How do you grip a protein surface that mixes oily side chains with charged and polar ones? This site on an autolysin from Bacillota, built from helices and neighboring loops, poses that problem: a binder has to cover the greasy parts while leaving each polar group with water or a partner.

The target sequence: MKLEPGLIKDINLWFKEPLIALKDVKYIIVHHTEEIGWDIIKTHRFHQDHRGWSGIGYNFFIEENGEIMKGRGYHVGAHAYSYNEKSIGICLAGNFDIHTPSIVQLKSLSKLCVFLLHQYNLSTTHILGHRELKGIAKSCPGKNFNMGQFRDSIKMQ

The starting nanobody: EVQLVESGGGLVQPGRSLTLSCAASGFTFSRYAMGWYRQAPGKQRELVAAISGDFIIYADSVKGRFTISRDNAKNSIYLQMNSLRPEDTALYYCAREDTSGGRYGRLVWGQGTQVTVSS

A model of the two together, with the target as the first chain:
């Protein structure tokens, strides 16, 4: 399976340090910004300027309008403790403790997940919300993001 | 002028079927995500099913009983409702998601069509 050309937009974000290539991916982990009005540029600057990271910690970022943006791409992220070296982190713009994801964001997430499942020989059971990781006491990717419903939507396609 | 016109509602007995239709006009139909929502008396409007290209999602309460479909040539979406139950009684709305400038895909609504499931 090939990802549609131009589906992932790369705006050539600048990272302070060279990124480390991912060698083995066992999980796809879903996040939200938990911040209304944040796009990839604001998220990148926050991680870079306020947290001191090389740049945005997520591998991919889905904007409010459903556009899929490249963060760290296929490099080691900074999005889930103990999972960064074995997972792809996908962040959706929004606060899904307050609102639901848009239909076009869910469609974009589905397209990206289907590709990644095939690329890494994974099943839908390997698509996890951040809160579904052991020992996490947060609601990420938001209480209104129904992870089971999302995984089921992929199986039906 | 965006218009969404629902039809096919009515009064049916439990266990029976209905098909809802929504005819759309005033926009490039194939480019937009579309959905069916419902609102029972005294409750908030909730998603029933949505469709965008090949992507389809259902509310848990209707999964396996309802089927959304889309005919771009007729600028229409449909909702096939099988095995209807009294709790499916609601005003059913067709909706279009607006992704231009809108936060989280704001919805443009039709007027609704009533479905009543009663003995």
């Amino acid at each position: 399976m090939k990802l549609e050309p131009g589906l992932i937009k790369d705006i050539n974000l600048w990272f302070k340090e060279p990124l480390i290539a991912l060698k083995d991916v066992k999980y796809i982990i879903v996040h939200h910004t938990e911040e209304i009005g944040w796009d990839i540029i604001k998220t990148h600057r926050f991680h870079q300027d306020h947290r001191g990271w090389s740049g945005i910690g997520y591998n991919f970022f889905i904007e409010e309008n459903g556009e899929i943006m490249k963060g760290r791409g296929y490099h080691v992220g900074a999005h889930a403790y103990s999972y960064n070296e074995k997972s792809i982190g996908i962040c959706l713009a929004g606060n899904f403790d307050i609102h639901t994801p848009s239909i076009v964001q869910l469609k974009s997430l589905s397209k990206l997940c289907v590709f990644l499942l095939h690329q890494y020989n994974l099943s839908t059971t390997h698509i996890l919300g951040h809160r579904e990781l052991k020992g996490i006491a947060k609601s990420c990717p938001g209480k209104n993001f129904n992870m089971g419903q999302f995984r089921d939507s992929i199986k039906m396609q | 002028e965006v218009q969404l016109v629902e039809s096919g509602g009515g009064l049916v007995q439990p266990g029976r079927s209905l098909t809802l239709s929504c005819a759309a006009s005033g926009f490039t139909f194939s480019r937009y995500a579309m959905g069916w929502y419902r609102q029972a008396p005294g409750k908030q409007r909730e998603l029933v099913a949505a469709i965008s290209g090949d992507f389809i999602i259902y509310a848990d309460s209707v999964k396996g009983r309802f089927t959304i479909s889309r005919d771009n040539a007729k600028n229409s979406i449909y909702l096939q409702m099988n095995s209807l139950r009294p709790e499916d009684t609601a005003l059913y709305y067709c909706a279009r998601e607006d992704t231009s400038g809108g936060r989280y895909g704001r919805l443009v609504w039709g007027q609704g069509t009533q479905v009543t499931v009663s003995s």

Numbering runs sequentially along each chain, with no antibody scheme. All the structures and binding outcomes here are computed, and none is measured. Each step makes one or two swaps in the current lead, which is the best design so far.

## Step 1: R103F and Y104N

Would you keep the R103F/Y104N variant or drop it?

Prediction: Drop it; binding suffers. In the binder's CDR3 loop, Arg103 only grazes target Glu64, but Tyr104 rests against target Gly94, Phe96 and His99 and hydrogen-bonds to the Asn95 backbone. The variant has no reliable placement on the target. Losing the tyrosine ring is a plausible cause, though the two swaps aren't separated.

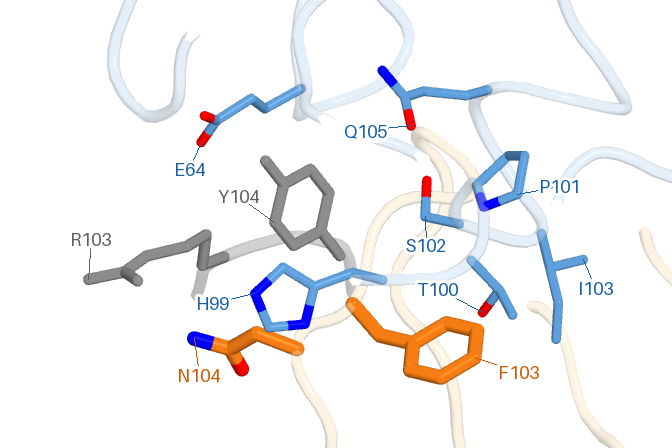
R103F and Y104N overlaid on the earlier pose near target Glu64 and His99, with old side chains gray, new ones orange and target residues blue. Here and below, any dashes link polar atoms that lie close in one sampled model; the text goes by what most predictions agree on, which may be fewer bonds.

## Step 2: A50Y and I57T

How does the A50Y/I57T variant bind compared with the current lead?

Prediction: More weakly. In the lead's CDR2, Ala50 touches target Ile103 and Ile57 lies against target Gln149. The new contacts are uncertain. Tyrosine may crowd the first spot, threonine may offer too little nonpolar surface at the second, or both.

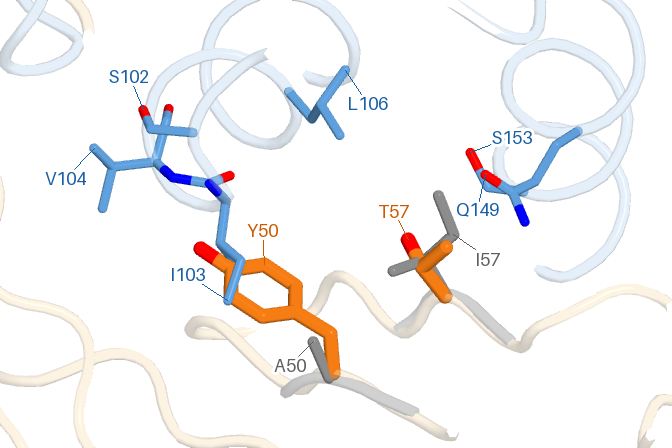
A50Y and I57T overlaid near target Ile103 and Gln149.

## Step 3: A50L

What would you expect from A50L alone?

Prediction: Weaker binding, likely. Leucine is as oily a partner as target Ile103 could want, yet the variant finds no clear docking position. The space that holds alanine's methyl group probably has little room to spare.

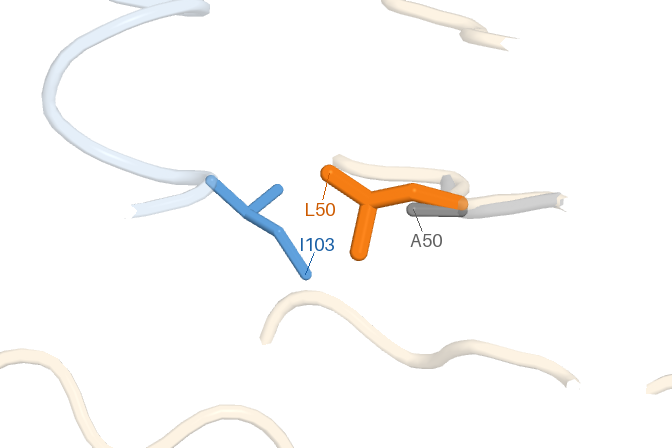
A50L overlaid beside target Ile103.

## Step 4: S52D and F55V

Any binding penalty from S52D with F55V?

Prediction: Yes, a penalty. In CDR2, Ser52 hydrogen-bonds to target Lys107, while Phe55 covers Ile103, Leu106, Lys107 and Ser110 along a target helix. Aspartate could in principle pair with the lysine, but no dependable structure shows it. Valine probably covers too little of the helix, although either swap could be responsible.

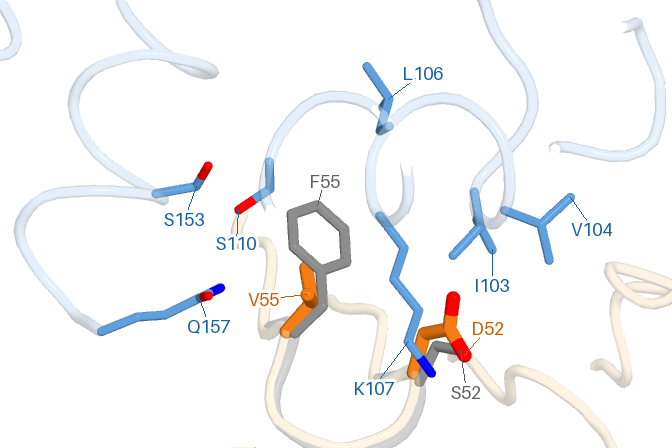
S52D and F55V overlaid near target Leu106, Lys107 and Ser110.

## Step 5: F55Y

Does F55Y leave binding unchanged?

Prediction: No, binding goes down. Tyrosine adds just a hydroxyl to the ring lying on the target helix, and the binding geometry becomes uncertain. That hydroxyl may lack room, or may shed water without gaining a partner.

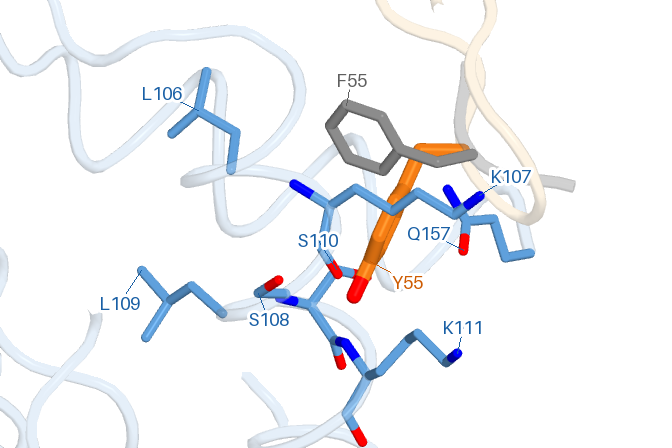
F55Y overlaid near target Leu106, Lys107 and Ser110.

## Step 6: A50F and E97W

Is A50F with E97W one to keep or drop?

Prediction: Drop it; binding suffers. The lead's Glu97, in CDR3, nestles against target Ser102, Ile103 and Val104 and hydrogen-bonds to the backbone of the last two. Tryptophan cannot accept those bonds as a carboxylate does, and phenylalanine may overfill Ala50's spot by target Ile103. Either could explain why the variant has no settled position.

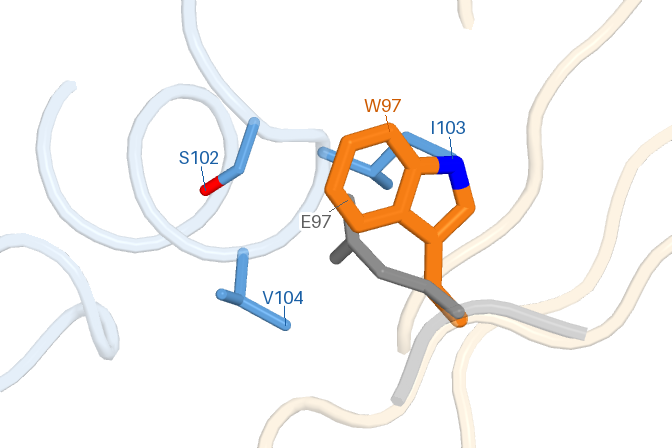
E97W overlaid near target Ser102, Ile103 and Val104.

## Step 7: G53Y

How does G53Y compare with the current lead?

Prediction: It binds more weakly. Gly53 in CDR2 only brushes target Lys107, and the tyrosine cannot be placed with confidence. The contacts explain little, though a bulky ring may fit this loop poorly.

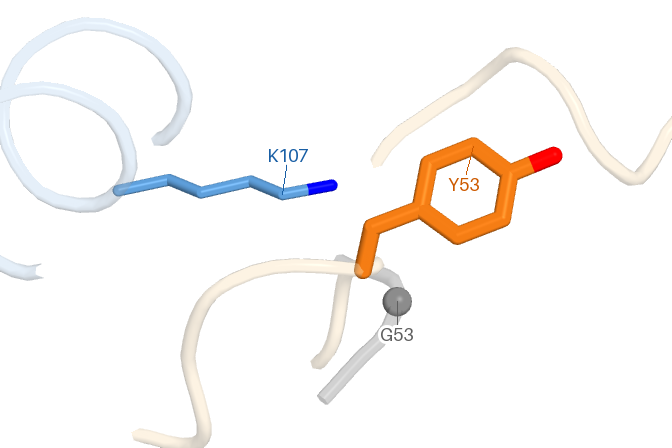
G53Y overlaid beside target Lys107.

## Step 8: D54T

What would you expect if the binder carried D54T?

Prediction: Probably weaker binding. Asp54 in CDR2 makes no lasting contact with the target, and the variant's placement is unclear, so contacts don't explain this result. Aspartate might help shape the loop.

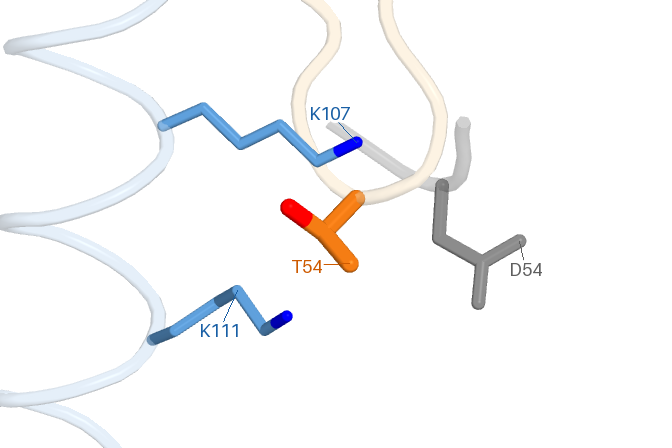
D54T overlaid with target Lys107 and Lys111.

## Step 9: A59L and E97K

Is there a binding cost to A59L with E97K?

Prediction: Yes, there is. Ala59 in CDR2 merely skims target Gln149, whereas binder Glu97 holds the target's backbone. Lysine reverses the charge and cannot accept those hydrogen bonds. That makes it the likelier culprit, but the swaps come together and yield no trustworthy complex.

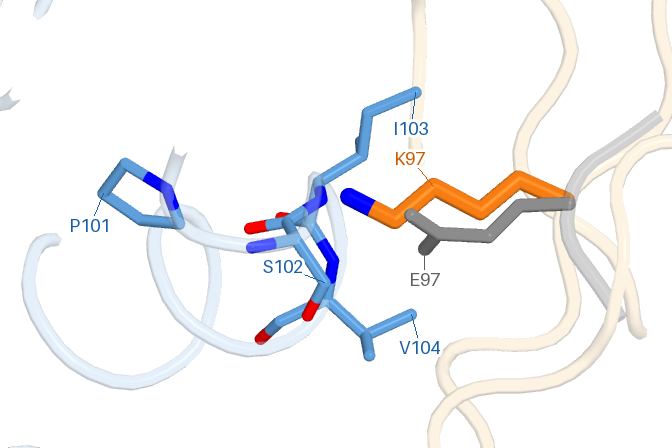
E97K overlaid near target Ser102, Ile103 and Val104.

## Step 10: A50I

Does binding stay the same with A50I?

Prediction: No, it goes down. Alanine's contact with target Ile103 gives way to an uncertain arrangement. Every larger residue tried at binder position 50, alone or paired, fares worse, which suggests a size limit.

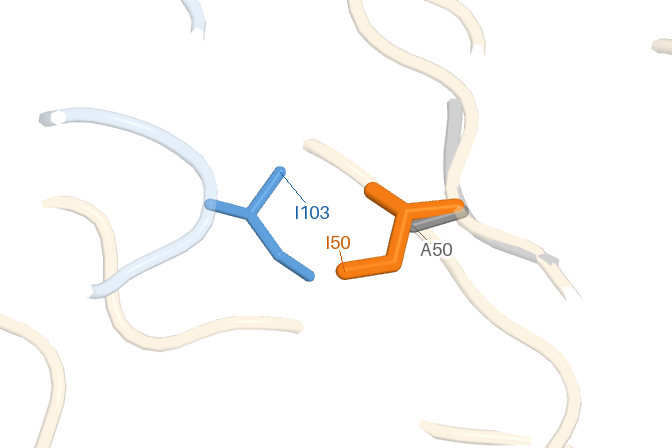
A50I overlaid beside target Ile103.

## Step 11: F55N

Would you keep F55N or drop it?

Prediction: Drop it; binding weakens. A small polar amide replaces the ring that covers target Ile103 and Leu106, and no convincing fit emerges. Together with the tyrosine result, this suggests the patch prefers a wholly nonpolar partner.

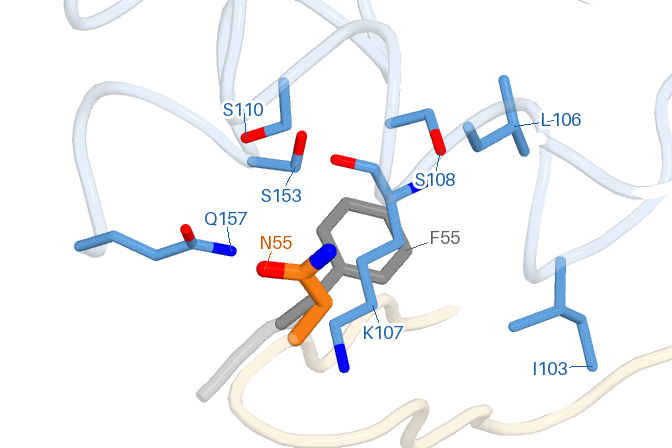
F55N overlaid near target Ile103, Leu106 and Lys107.

## Step 12: A33G

How does A33G bind relative to the current lead?

Prediction: More weakly. Ala33 in CDR1 also presses on target Ile103, and with glycine the docking is in doubt. Removing the methyl group may leave a gap or loosen the backbone.

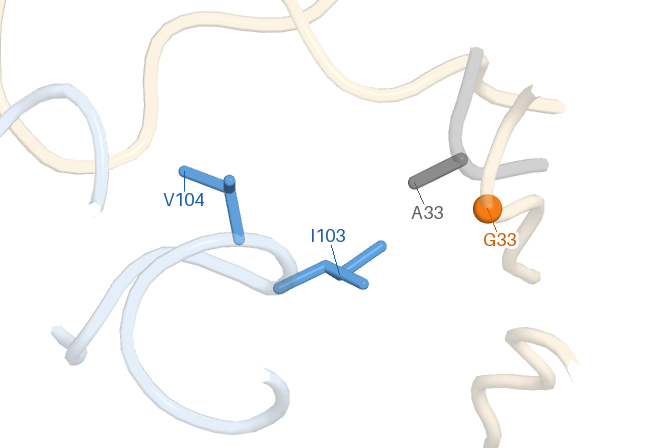
A33G with target Ile103 and Val104.

## Step 13: E97T

What should E97T do on its own?

Prediction: Expect weaker binding. This swap isolates binder position 97, and again the complex is poorly defined. Threonine can form hydrogen bonds, but it is probably too short to reach the backbone of target Ile103 and Val104.

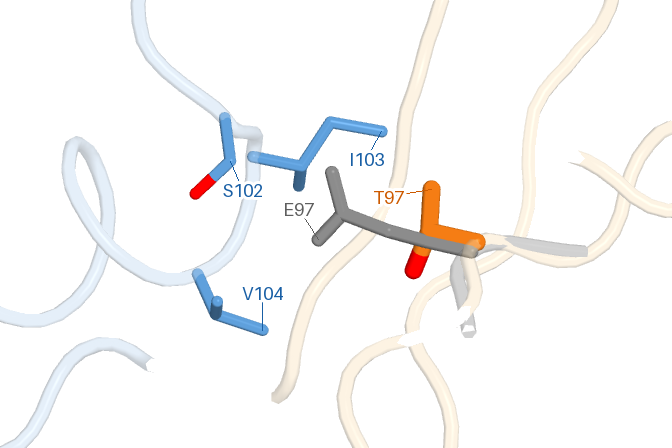
E97T overlaid near target Ser102, Ile103 and Val104.

## Step 14: I57L

Any binding penalty from I57L?

Prediction: None; it's a bonus. Leu57 lies against target Gln149 just as isoleucine does, so the contacts alone don't explain the gain. Moving the branch point away from the backbone may ease the fit. This variant becomes the current lead.

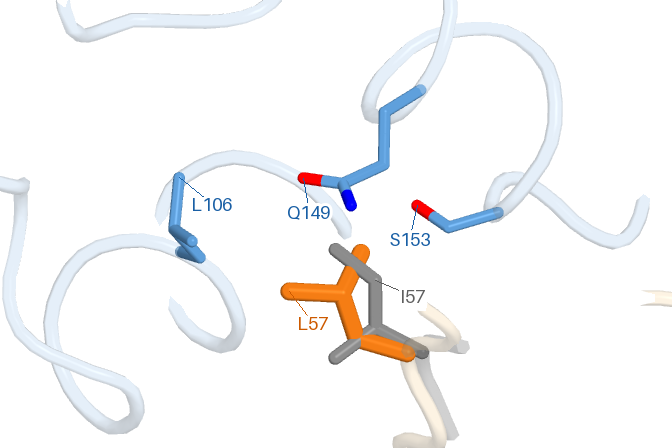
I57L with target Leu106, Gln149 and Ser153.

## Step 15: S52W

Does S52W leave binding unchanged?

Prediction: No, binding falls steeply. The lead's Ser52 touches and hydrogen-bonds to target Lys107, while the tryptophan variant has no credible placement. Its large, rigid double ring probably can't be accommodated beside the helix.

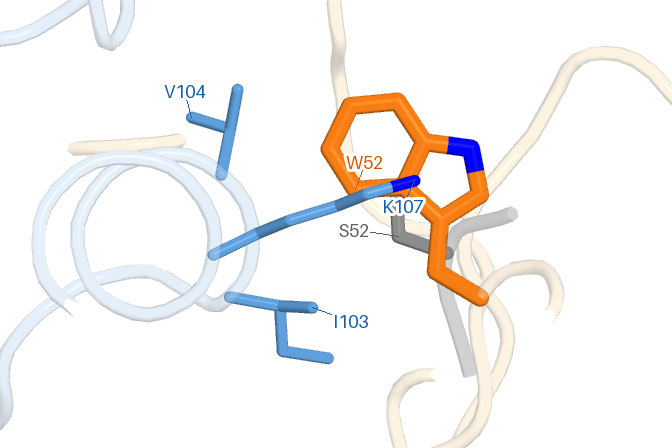
S52W with target Ile103, Val104 and Lys107.

## Step 16: S52L

Would you keep S52L or drop it?

Prediction: Keep it; binding improves. Leu52 gives up serine's hydroxyl but still meets target Lys107, with a hydrogen bond involving the backbone, and now reaches target Val104. The extra nonpolar contact plausibly pays for the loss without tryptophan's bulk. The current lead now carries I57L and S52L.

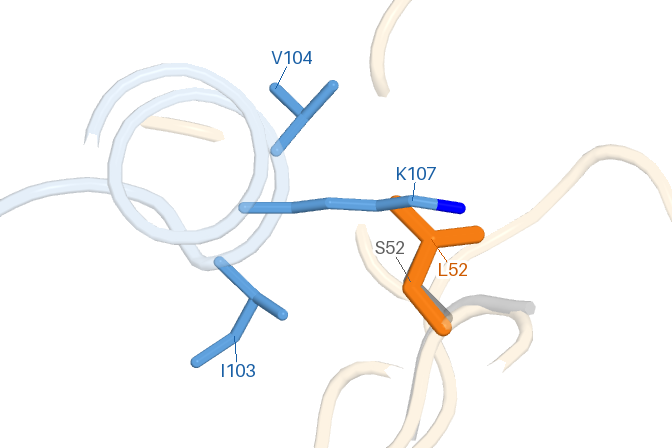
S52L with target Ile103, Val104 and Lys107.

## Step 17: G53D and Y58I

How does the G53D/Y58I variant compare with the current lead?

Prediction: It binds more tightly. Where glycine hardly reaches target Lys107, Asp53 lies against it and forms a salt bridge. Also in CDR2, Ile58 retains tyrosine's backbone hydrogen bond to target Gln149. The charge pair is a tempting explanation, but neither swap is tried alone. Both join the lead.

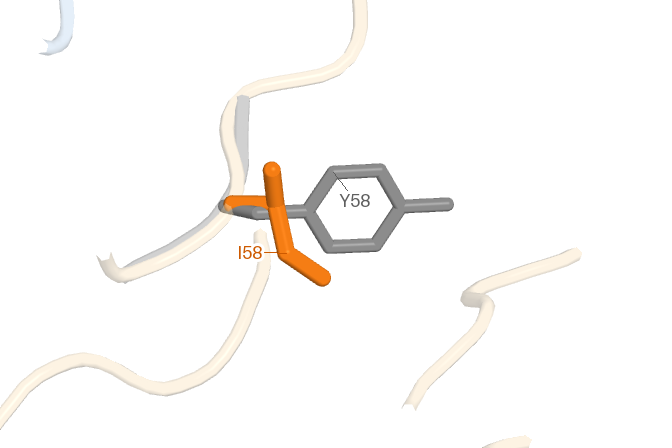
Y58I, with no target residue close enough to draw.

## Step 18: L52S

What would you expect from L52S in this lead?

Prediction: Expect much weaker binding. Leu52 spans target Val104 and Lys107, and with serine the binder no longer docks convincingly. The loss is more marked than the gain in step 16, so leucine's packing may matter more alongside the newer swaps.

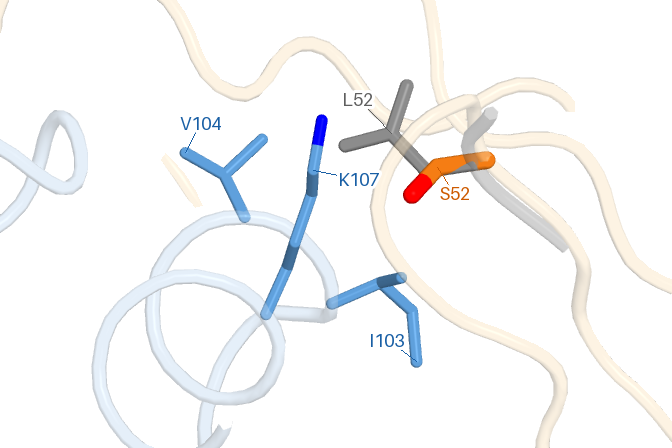
L52S overlaid near target Val104 and Lys107.

## What this target wants

The best design is the one from step 17. It carries S52L, G53D, I57L and Y58I, has a confidently modelled interface, and is predicted to bind far better than the start.

Its sequence: EVQLVESGGGLVQPGRSLTLSCAASGFTFSRYAMGWYRQAPGKQRELVAAILDDFILIADSVKGRFTISRDNAKNSIYLQMNSLRPEDTALYYCAREDTSGGRYGRLVWGQGTQVTVSS

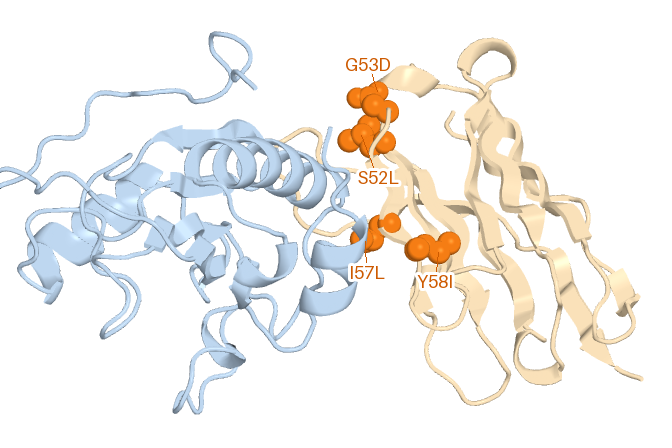
The final complex, with the target pale blue, the binder pale orange and side chains that differ from the start as orange spheres.

The predictions favor closely sized nonpolar side chains along the target helix that bears Ile103. On the binder, that means alanines at 33 and 50 against that isoleucine, Leu52 across target Val104 and Lys107, and Phe55 over the helix face, reaching target Ser153 too. Beside target Gln149, they prefer leucine to isoleucine at binder position 57.

Polar partners surround this core. Binder Glu97 accepts hydrogen bonds from the target's backbone, Asp53 pairs with target Lys107, and Ile58 keeps the backbone bond to target Gln149. In the binder's framework, Lys63 pairs with target Asp152, while Asp60 bonds to target Asn146 despite sitting near Asp152's like charge; no step varies either. Binder Tyr104 lays its ring against target Glu64 and His99.

The predictions disfavor extra bulk at binder position 50, tryptophan or serine at 52, tyrosine at 53, polar groups at 55, and the replacements tried for Ala33, Asp54 and Glu97. Matching oily with oily appears to help here only when the shape fits as well.